# Editing a minibinder against a Clostridium TrkA-N domain protein

A helical methionine sat at the heart of this site on the target, a TrkA-N domain-containing protein from Clostridium, with greasy neighbors close by and charged ones around the rim. A script edited a 65-residue minibinder against it, always working from the best design so far, the baseline. All structures and outcomes here were computed predictions, untested by experiment.

Target (possibly a single domain): MYNAIIGTGIFTKLLIENFIESNKNIILISNKDDLEKFKNDTSIIKKSLDIKNSKLIRYEILSKNYSKTIIYTDNDMLTLMLAESLKDIDNIYAIFNSKSINKLVTSNCNCLFIDEIFKKYFNEEIL

Starting binder: SELSPAQISMAYFRLAFVRYDLGDDAAQAEMDELLDRFTEEDKKEFSKDDLEFLEEMKRRRRARQ

Co-folded model of the target and the binder:
């Protein structure tokens, strides 16, 4: 059973590392140029798809029955578009860089906000 | 912090595109209206990916005419 990561961003290597350490199978789905940055991550499956094409991504997710699907890109507008396109599918997680996008999220997917998570951790662990 | 009006309009444009892509043909008129309202000042706030998306949607509109 595979988990899908759609897109890449600054924390993608960490996400991959966490899945591998948990003995979970992952497929990284992104543009070809994005995947070149992960050519040495040989323990994961990589699939080149145009992630700016939300319909193409939707067909991939509907056809493959992934355990969890994680949408994470450097562009919160692209992440929003993809999350909305997948809103009727179970086990979709969207990771946004900024909490400010939250008021525009109408999807049923679980949302995480990197800036909010950092602030919470900083307050709990340092302050 | 807060999204600017231009960024909010871009988000609505992306959401309208999804509705259109999923079969809501009425969303195309919403997209076309937003395309006409984006100013050069708005575009200064858009990422490269968002600018390319706008240009692609403009190309598609021209192809329909």
């Amino acid at each position: 059973m595979y988990n899908a990561i759609i897109g890449t961003g600054i924390f993608t290597k960490l996400l991959i590392e966490n899945f591998i350490e948990s003995n979970k199978n992952i497929i990284l789905i992104s543009n070809k140029d994005d995947l070149e940055k992960f050519k040495n991550d040989t323990s994961i499956i990589k699939k080149s798809l145009d992630i700016k094409n939300s319909k193409l991504i939707r067909y991939e997710i509907l056809s493959k029955n992934y355990s969890k699907t994680i949408i994470y890109t450097d562009n919160d507008m692209l992440t929003l578009m993809l999350a909305e396109s997948l809103k009727d599918i179970d086990n979709i997680y969207a990771i946004f860089n900024s909490k400010s996008i939250n008021k525009l999220v109408t999807s049923n997917c679980n949302c995480l906000f990197i800036d909010e998570i950092f602030k919470k951790y900083f307050n709990e662990e340092i302050l | 912090s807060e999204l600017s009006p231009a960024q909010i309009s871009m988000a609505y444009f992306r959401l309208a595109f999804v509705r259109y892509d999923l079969g809501d043909d009425a969303a195309q008129a919403e997209m076309d209206e937003l395309l006409d309202r984006f100013t050069e000042e708005d575009k200064k706030e858009f990422s490269k990916d968002d600018l390319e998306f706008l240009e692609e949607m403009k190309r598609r509109r021209r192809a329909r005419q």

## Step 1: p.Leu15Lys

Leu15, in binder helix 1, rested against target Leu80 and Glu84. Predicted affinity improved, and this became the baseline. Lys15 kept those neighbors, reached target Thr106 and hydrogen-bonded to the target's Leu104 backbone. Lysine's greasy stem and polar tip probably suited this mixed surface.

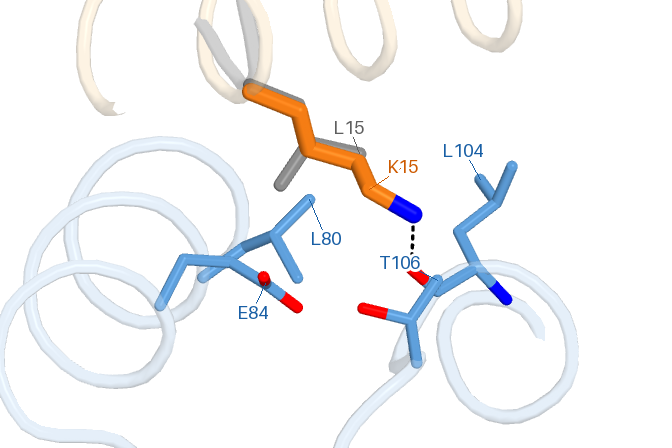
p.Leu15Lys beside target Leu80, Glu84, Leu104 and Thr106, with the old side chain gray, the new one orange and target residues blue. In every panel, a dashed line is a polar contact in that particular model; some don't hold up in repeat predictions, and the text doesn't count them.

## Step 2: p.Leu22Tyr, p.Asp50Met, p.Glu52Asp, p.Phe53Leu

Binder Leu22, in helix 1, touched target Arg58. In helix 4, Asp50 hydrogen-bonded to target Asn75 and touched Met77, Glu52 paired with target Lys52, and Phe53 met target Met81. The predicted effect on affinity was severely detrimental. No reliable binding arrangement emerged, and blame could not be divided.

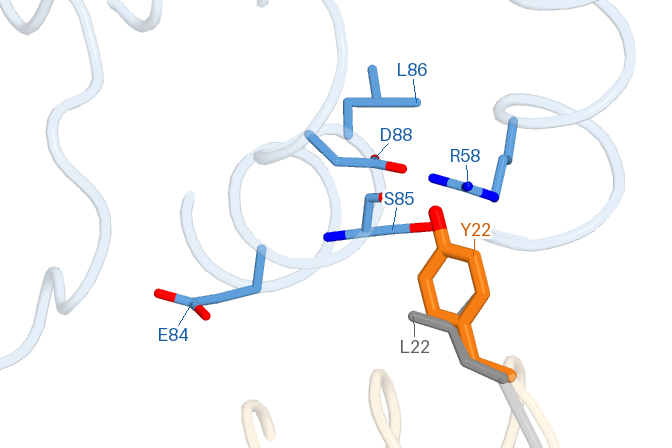
p.Leu22Tyr laid onto the earlier pose, near target Arg58 and Ser85.

## Step 3: p.Asp49Ala

Binder Asp49, in helix 4, salt-bridged to target Lys52 while sitting near the like-charged target Asp74. The predicted binding verdict was strongly unfavorable. Ala49 only grazed target Asn75, and binder Glu52 also lost its bridge to Lys52. Losing that charge pairing apparently outweighed any relief from repulsion.

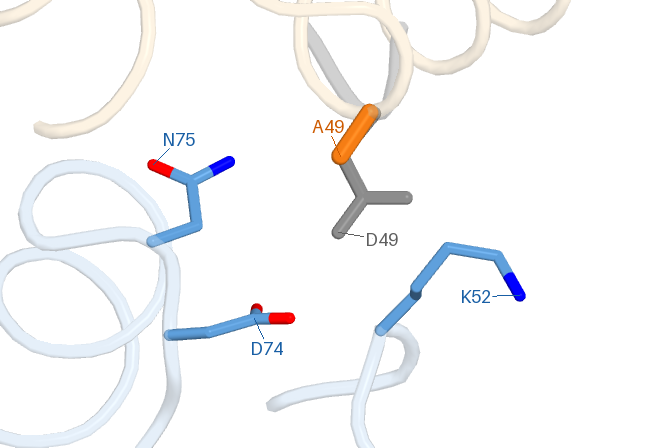
p.Asp49Ala with target Lys52, Asp74 and Asn75.

## Step 4: p.Ala11Leu, p.Lys15Val, p.Val18Ile, p.Asp21Ile

Along binder helix 1, Ala11 touched target Met77 and Leu104, Lys15 held its new contacts, Val18 met target Met81, Glu84 and Ser85, and Asp21 bonded to target Ser54 and Lys55. Honestly, the mutant looked far worse in prediction. It could not be placed convincingly; crowding and lost polar bonds were both plausible causes.

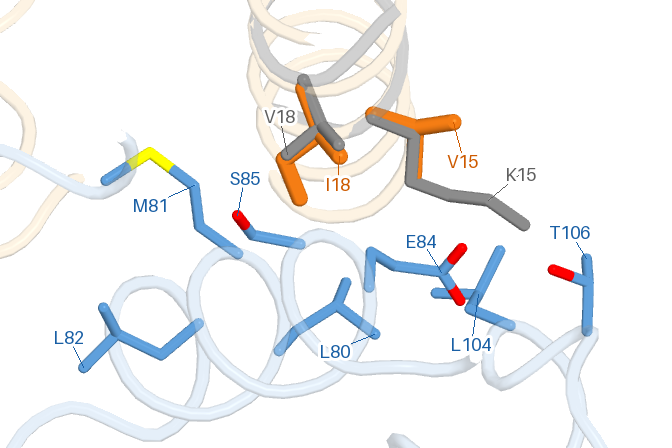
p.Lys15Val and p.Val18Ile laid onto the earlier pose, near target Leu80, Met81 and Glu84.

## Step 5: p.Asp50Asn

Binder Asp50 hydrogen-bonded to target Asn75 and leaned on Met77. Predicted binding worsened sharply. Asn50 made no lasting contact, and although binder Leu22 gained target Ser85, contacts loosened at binder Glu2, Met10 and Asp21. Asparagine can hydrogen-bond too, so local chemistry hardly explained the drop.

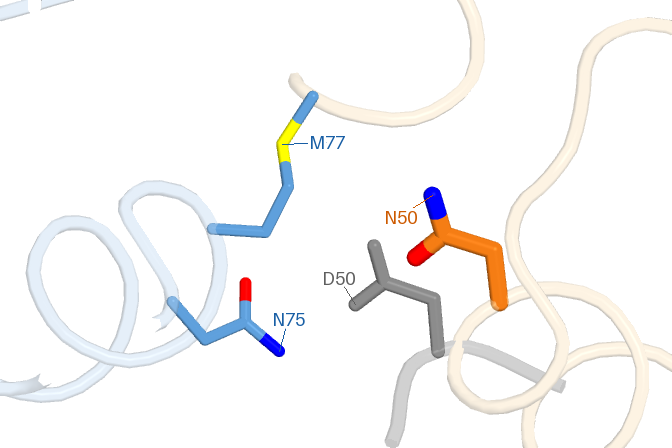
p.Asp50Asn with target Asn75 and Met77.

## Step 6: p.Asp21Ser

Binder Asp21 hydrogen-bonded to target Ser54 and the Lys55 backbone, and salt-bridged to Lys55. Predicted affinity fell steeply. Ser21 merely brushed both, and binder Asp50, Glu52 and Phe53 lost interactions too. Serine probably lacked the reach and charge to anchor this edge.

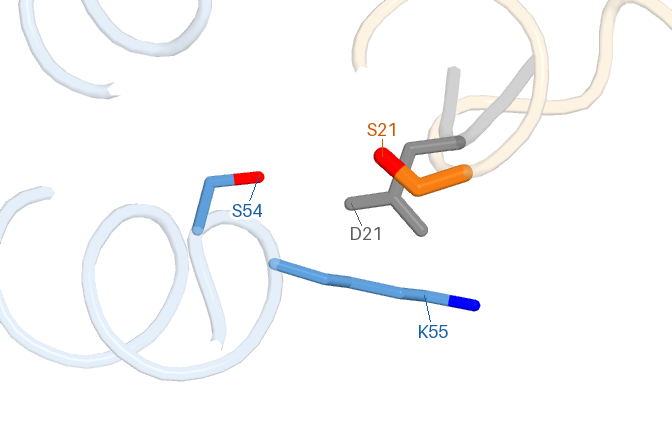
p.Asp21Ser with target Ser54 and Lys55.

## Step 7: p.Phe17Gln

Phe17, in binder helix 1, lay against target Met81. The expected effect on affinity was detrimental. Gln17 found no stable partner, and binder Asp21 lost its bond to the target's Lys55 backbone. A polar amide was probably poorer cover for methionine than an aromatic ring.

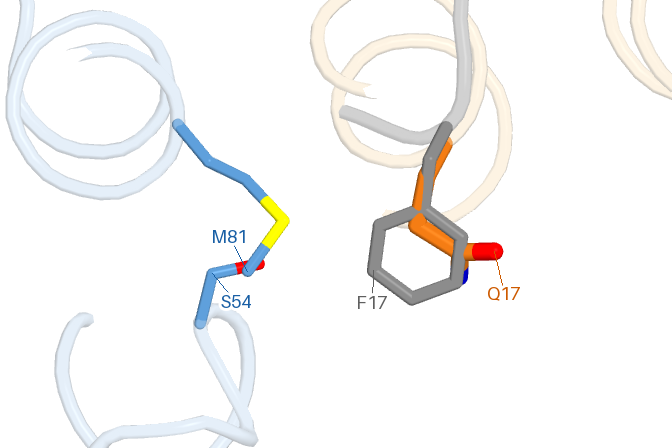
p.Phe17Gln with target Ser54 and Met81.

## Step 8: p.Phe17Tyr, p.Asp21Tyr

Binder Phe17 covered target Met81, while Asp21 held target Ser54 and Lys55. The computed binding verdict was heavily unfavorable, with no trustworthy complex. Given step 6, losing the aspartate was a reasonable suspect, though Tyr17 was never tried alone.

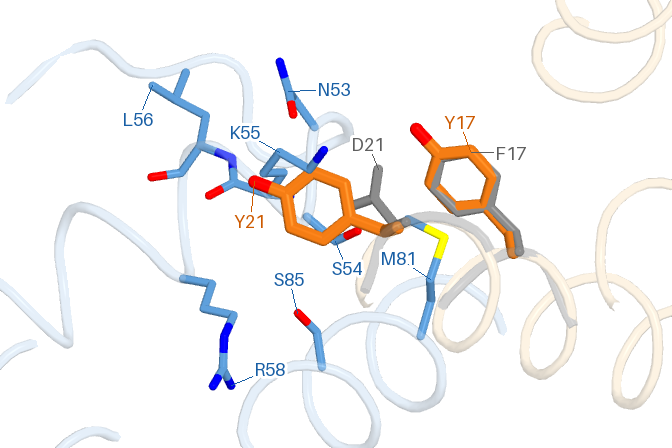
p.Asp21Tyr and p.Phe17Tyr laid onto the earlier pose, near target Ser54, Lys55 and Met81.

## Step 9: p.Glu2Gln, p.Arg14Tyr

Glu2, in the binder's opening loop, salt-bridged to target Lys103, and helix 1's Arg14 touched target Met81. This mutant looked like a step backward for predicted binding. Gln2 skimmed target Ser100. Tyr14 reached target Met77 and Met81, but binder Met10 and Asp50 lost Met77, and Asp50 lost target Asn75. The ring may have displaced them, though the missing bridge could also have mattered.

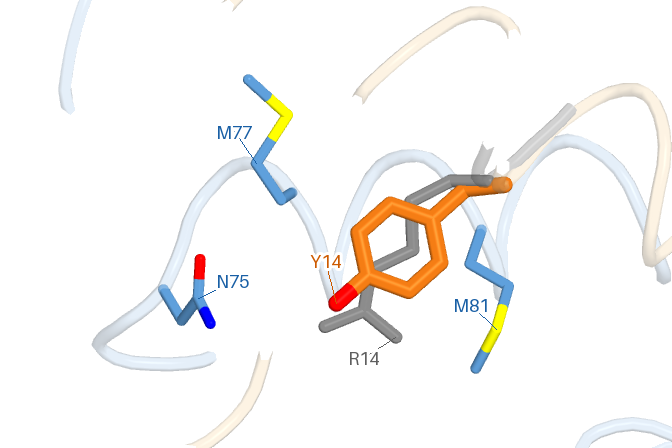
p.Arg14Tyr with target Asn75, Met77 and Met81.

## Step 10: p.Glu2Leu, p.Leu22Phe

Binder Glu2 paired with target Lys103, and Leu22 touched target Arg58. Modelled binding worsened greatly, leaving the binder's placement uncertain. As in step 2, an aromatic at 22 may have been too bulky, but neither step isolated it.

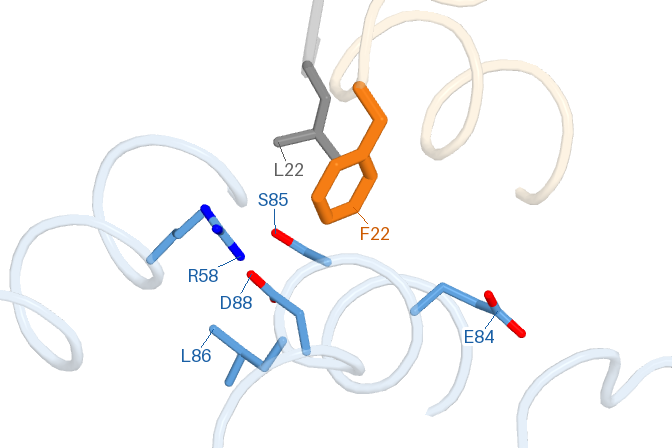
p.Leu22Phe laid onto the earlier pose, near target Arg58 and Ser85.

## Step 11: p.Ala11Phe

Binder Ala11 nestled against target Met77 and Leu104. Predicted affinity dropped drastically, and no credible complex formed. The helix probably sat too close here to admit a ring, which would also fit the Leu11 result in step 4.

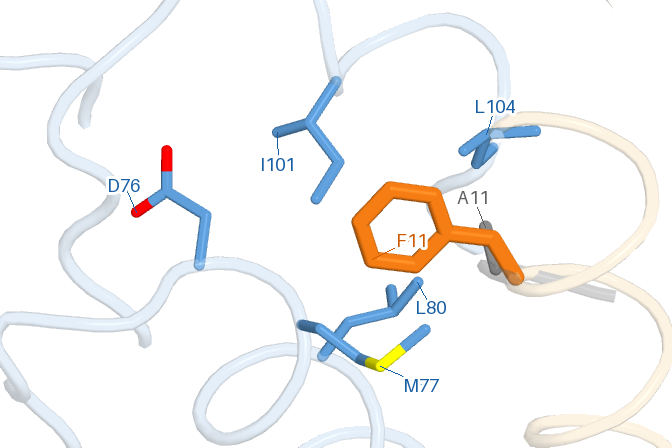
p.Ala11Phe laid onto the earlier pose, near target Met77, Leu80 and Leu104.

## Step 12: p.Gln7Asn, p.Arg14Val

In binder helix 1, Gln7 grazed target Met77 and Arg14 touched target Met81. The predicted effect on affinity was beneficial, and both edits joined the baseline. Asn7 settled against Met77, and Val14 contacted target Leu80 and Met81. Better nonpolar fit may have outweighed the loss of binder Glu2's and Glu52's salt bridges and Asp21's bond to the target backbone.

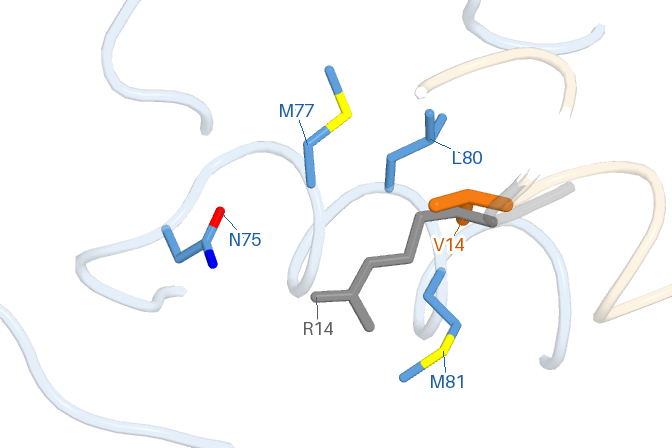
p.Arg14Val with target Met77, Leu80 and Met81.

## Step 13: p.Tyr12His, p.Val18Ala, p.Asp49Ala, p.Phe53Leu

Binder Tyr12, in helix 1, touched target Leu104; Val18 met target Met81, Glu84 and Ser85; Asp49 bridged to target Lys52; and Phe53 touched target Met81. The predicted binding verdict was favorable, and all four were carried forward.

His12 and Ala18 kept their predecessors' partners, Ala49 rested on target Asn75, and Leu53 reached target Lys52, Met77 and Leu78. Binder Arg19 took over a salt bridge to target Glu84 from Lys15, while Asn7 and Phe17 lost their methionine contacts. Smaller side chains perhaps let the helices reseat, which could explain why Ala49, costly in step 3, was tolerated. No single edit could be credited.

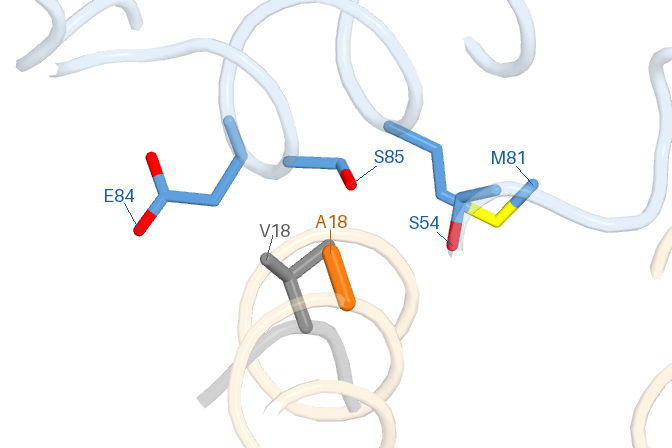
p.Val18Ala with target Met81, Glu84 and Ser85.

## Step 14: p.Lys15Met, p.Ala49His, p.Asp50His, p.Arg60Ser

Binder Lys15 bonded to the target's Leu104 backbone, Ala49 and Asp50 engaged target Asn75, and helix 4's Arg60 bonded to the target's Lys52 backbone and touched Asn53. Frankly, predicted binding took a big step backward. Both histidines hydrogen-bonded to Asn75, but Met15 kept its neighbors without the bond, and Ser60 lost contact. Those missing backbone bonds were plausible culprits.

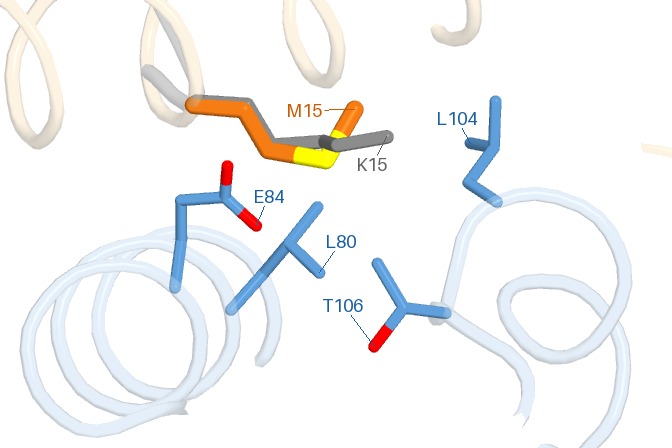
p.Lys15Met with target Leu80, Glu84, Leu104 and Thr106.

## Step 15: p.Asp50Asn

Binder Asp50 still engaged target Asn75 and Met77. Predicted binding held, and the baseline stayed. Unlike in step 5, Asn50 preserved both interactions, suggesting that this remodelled interface did not need the charge.

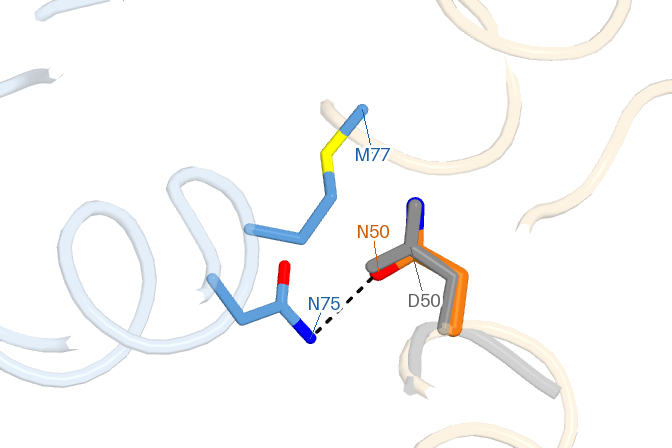
p.Asp50Asn beside target Asn75 and Met77.

## Step 16: p.Val14Arg

Binder Val14 sat against target Leu80 and Met81. Predicted affinity plunged, with no dependable binding arrangement. Arginine had been accommodated in the starting design, so the reseated interface probably left no room for a long, charged side chain. That supported valine's value in this background.

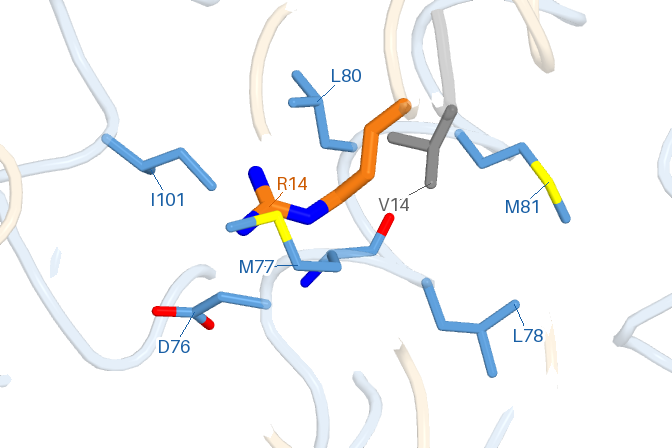
p.Val14Arg laid onto the earlier pose, near target Met77, Leu80 and Met81.

## Step 17: p.Lys15Ser, p.Ala18Tyr

Binder Lys15 spanned target Leu80, Glu84 and Leu104, while Ala18 faced target Met81, Glu84 and Ser85. The expected effect on affinity was badly detrimental, and the binder could not be positioned reliably. Serine was probably too short, tyrosine too large, or both.

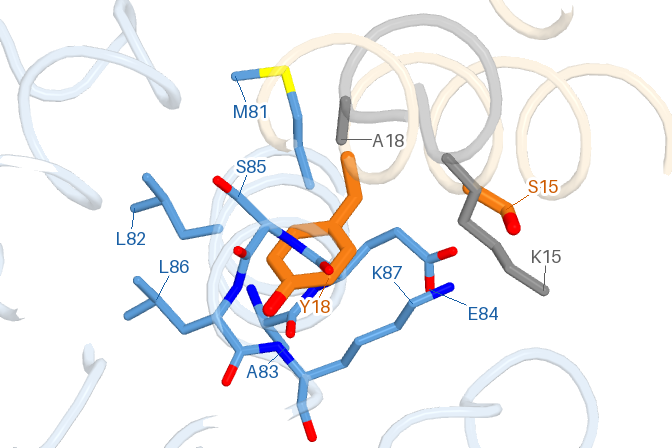
p.Ala18Tyr and p.Lys15Ser laid onto the earlier pose, near target Met81, Glu84 and Ser85.

## Step 18: p.Leu22Thr, p.Asp50Asn

Binder Leu22 touched target Arg58 and Ser85, and Asp50 engaged target Asn75 and Met77. The predicted binding verdict was neutral, so neither edit was kept. Both replacements retained those contacts, suggesting that position 22 could accept a smaller, polar residue.

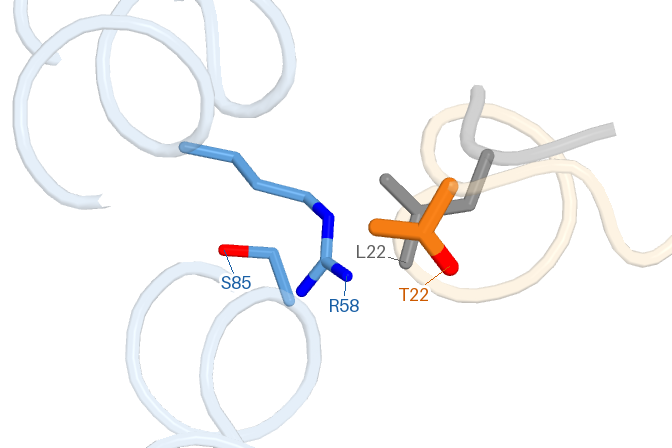
p.Leu22Thr with target Arg58 and Ser85.

## The final design

The overall best came from step 13 and carried p.Gln7Asn, p.Tyr12His, p.Arg14Val, p.Leu15Lys, p.Val18Ala, p.Asp49Ala and p.Phe53Leu. It was predicted to bind far better than the start, with a confidently modelled interface.

Final binder: SELSPANISMAHFVKAFARYDLGDDAAQAEMDELLDRFTEEDKKEFSKADLELLEEMKRRRRARQ

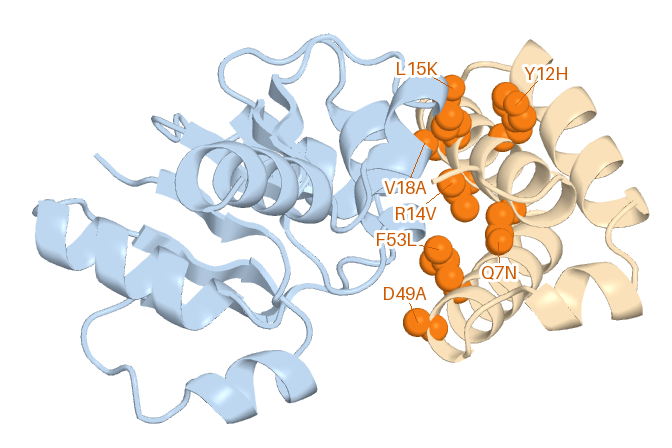
The final complex, with the target pale blue, the binder pale orange and side chains differing from the start as orange spheres.

## What this target wants

The predictions favored compact nonpolar side chains over target Met77, Leu80, Met81 and Leu104, supplied by binder Ala11, Val14 and Ala18, with Met10, Leu53 and Met57 adding cover. Around that core they favored polar residues with enough reach: binder Lys15 to the target's Leu104 backbone, Asp21 to target Ser54 and Lys55, and, less certainly, Arg19 to target Glu84 and Arg60 to the target's Lys52 backbone. In the final background, either aspartate or asparagine at binder position 50 served target Asn75.

They disfavored a ring at binder position 11, a return to arginine at 14 and losing the aspartate at 21. Aromatics at 14, 18 and 22 were suspect, though only tried alongside other edits. Predicted tolerance at 49 and 50 depended on the surrounding design, so an edit there was best judged afresh on each baseline.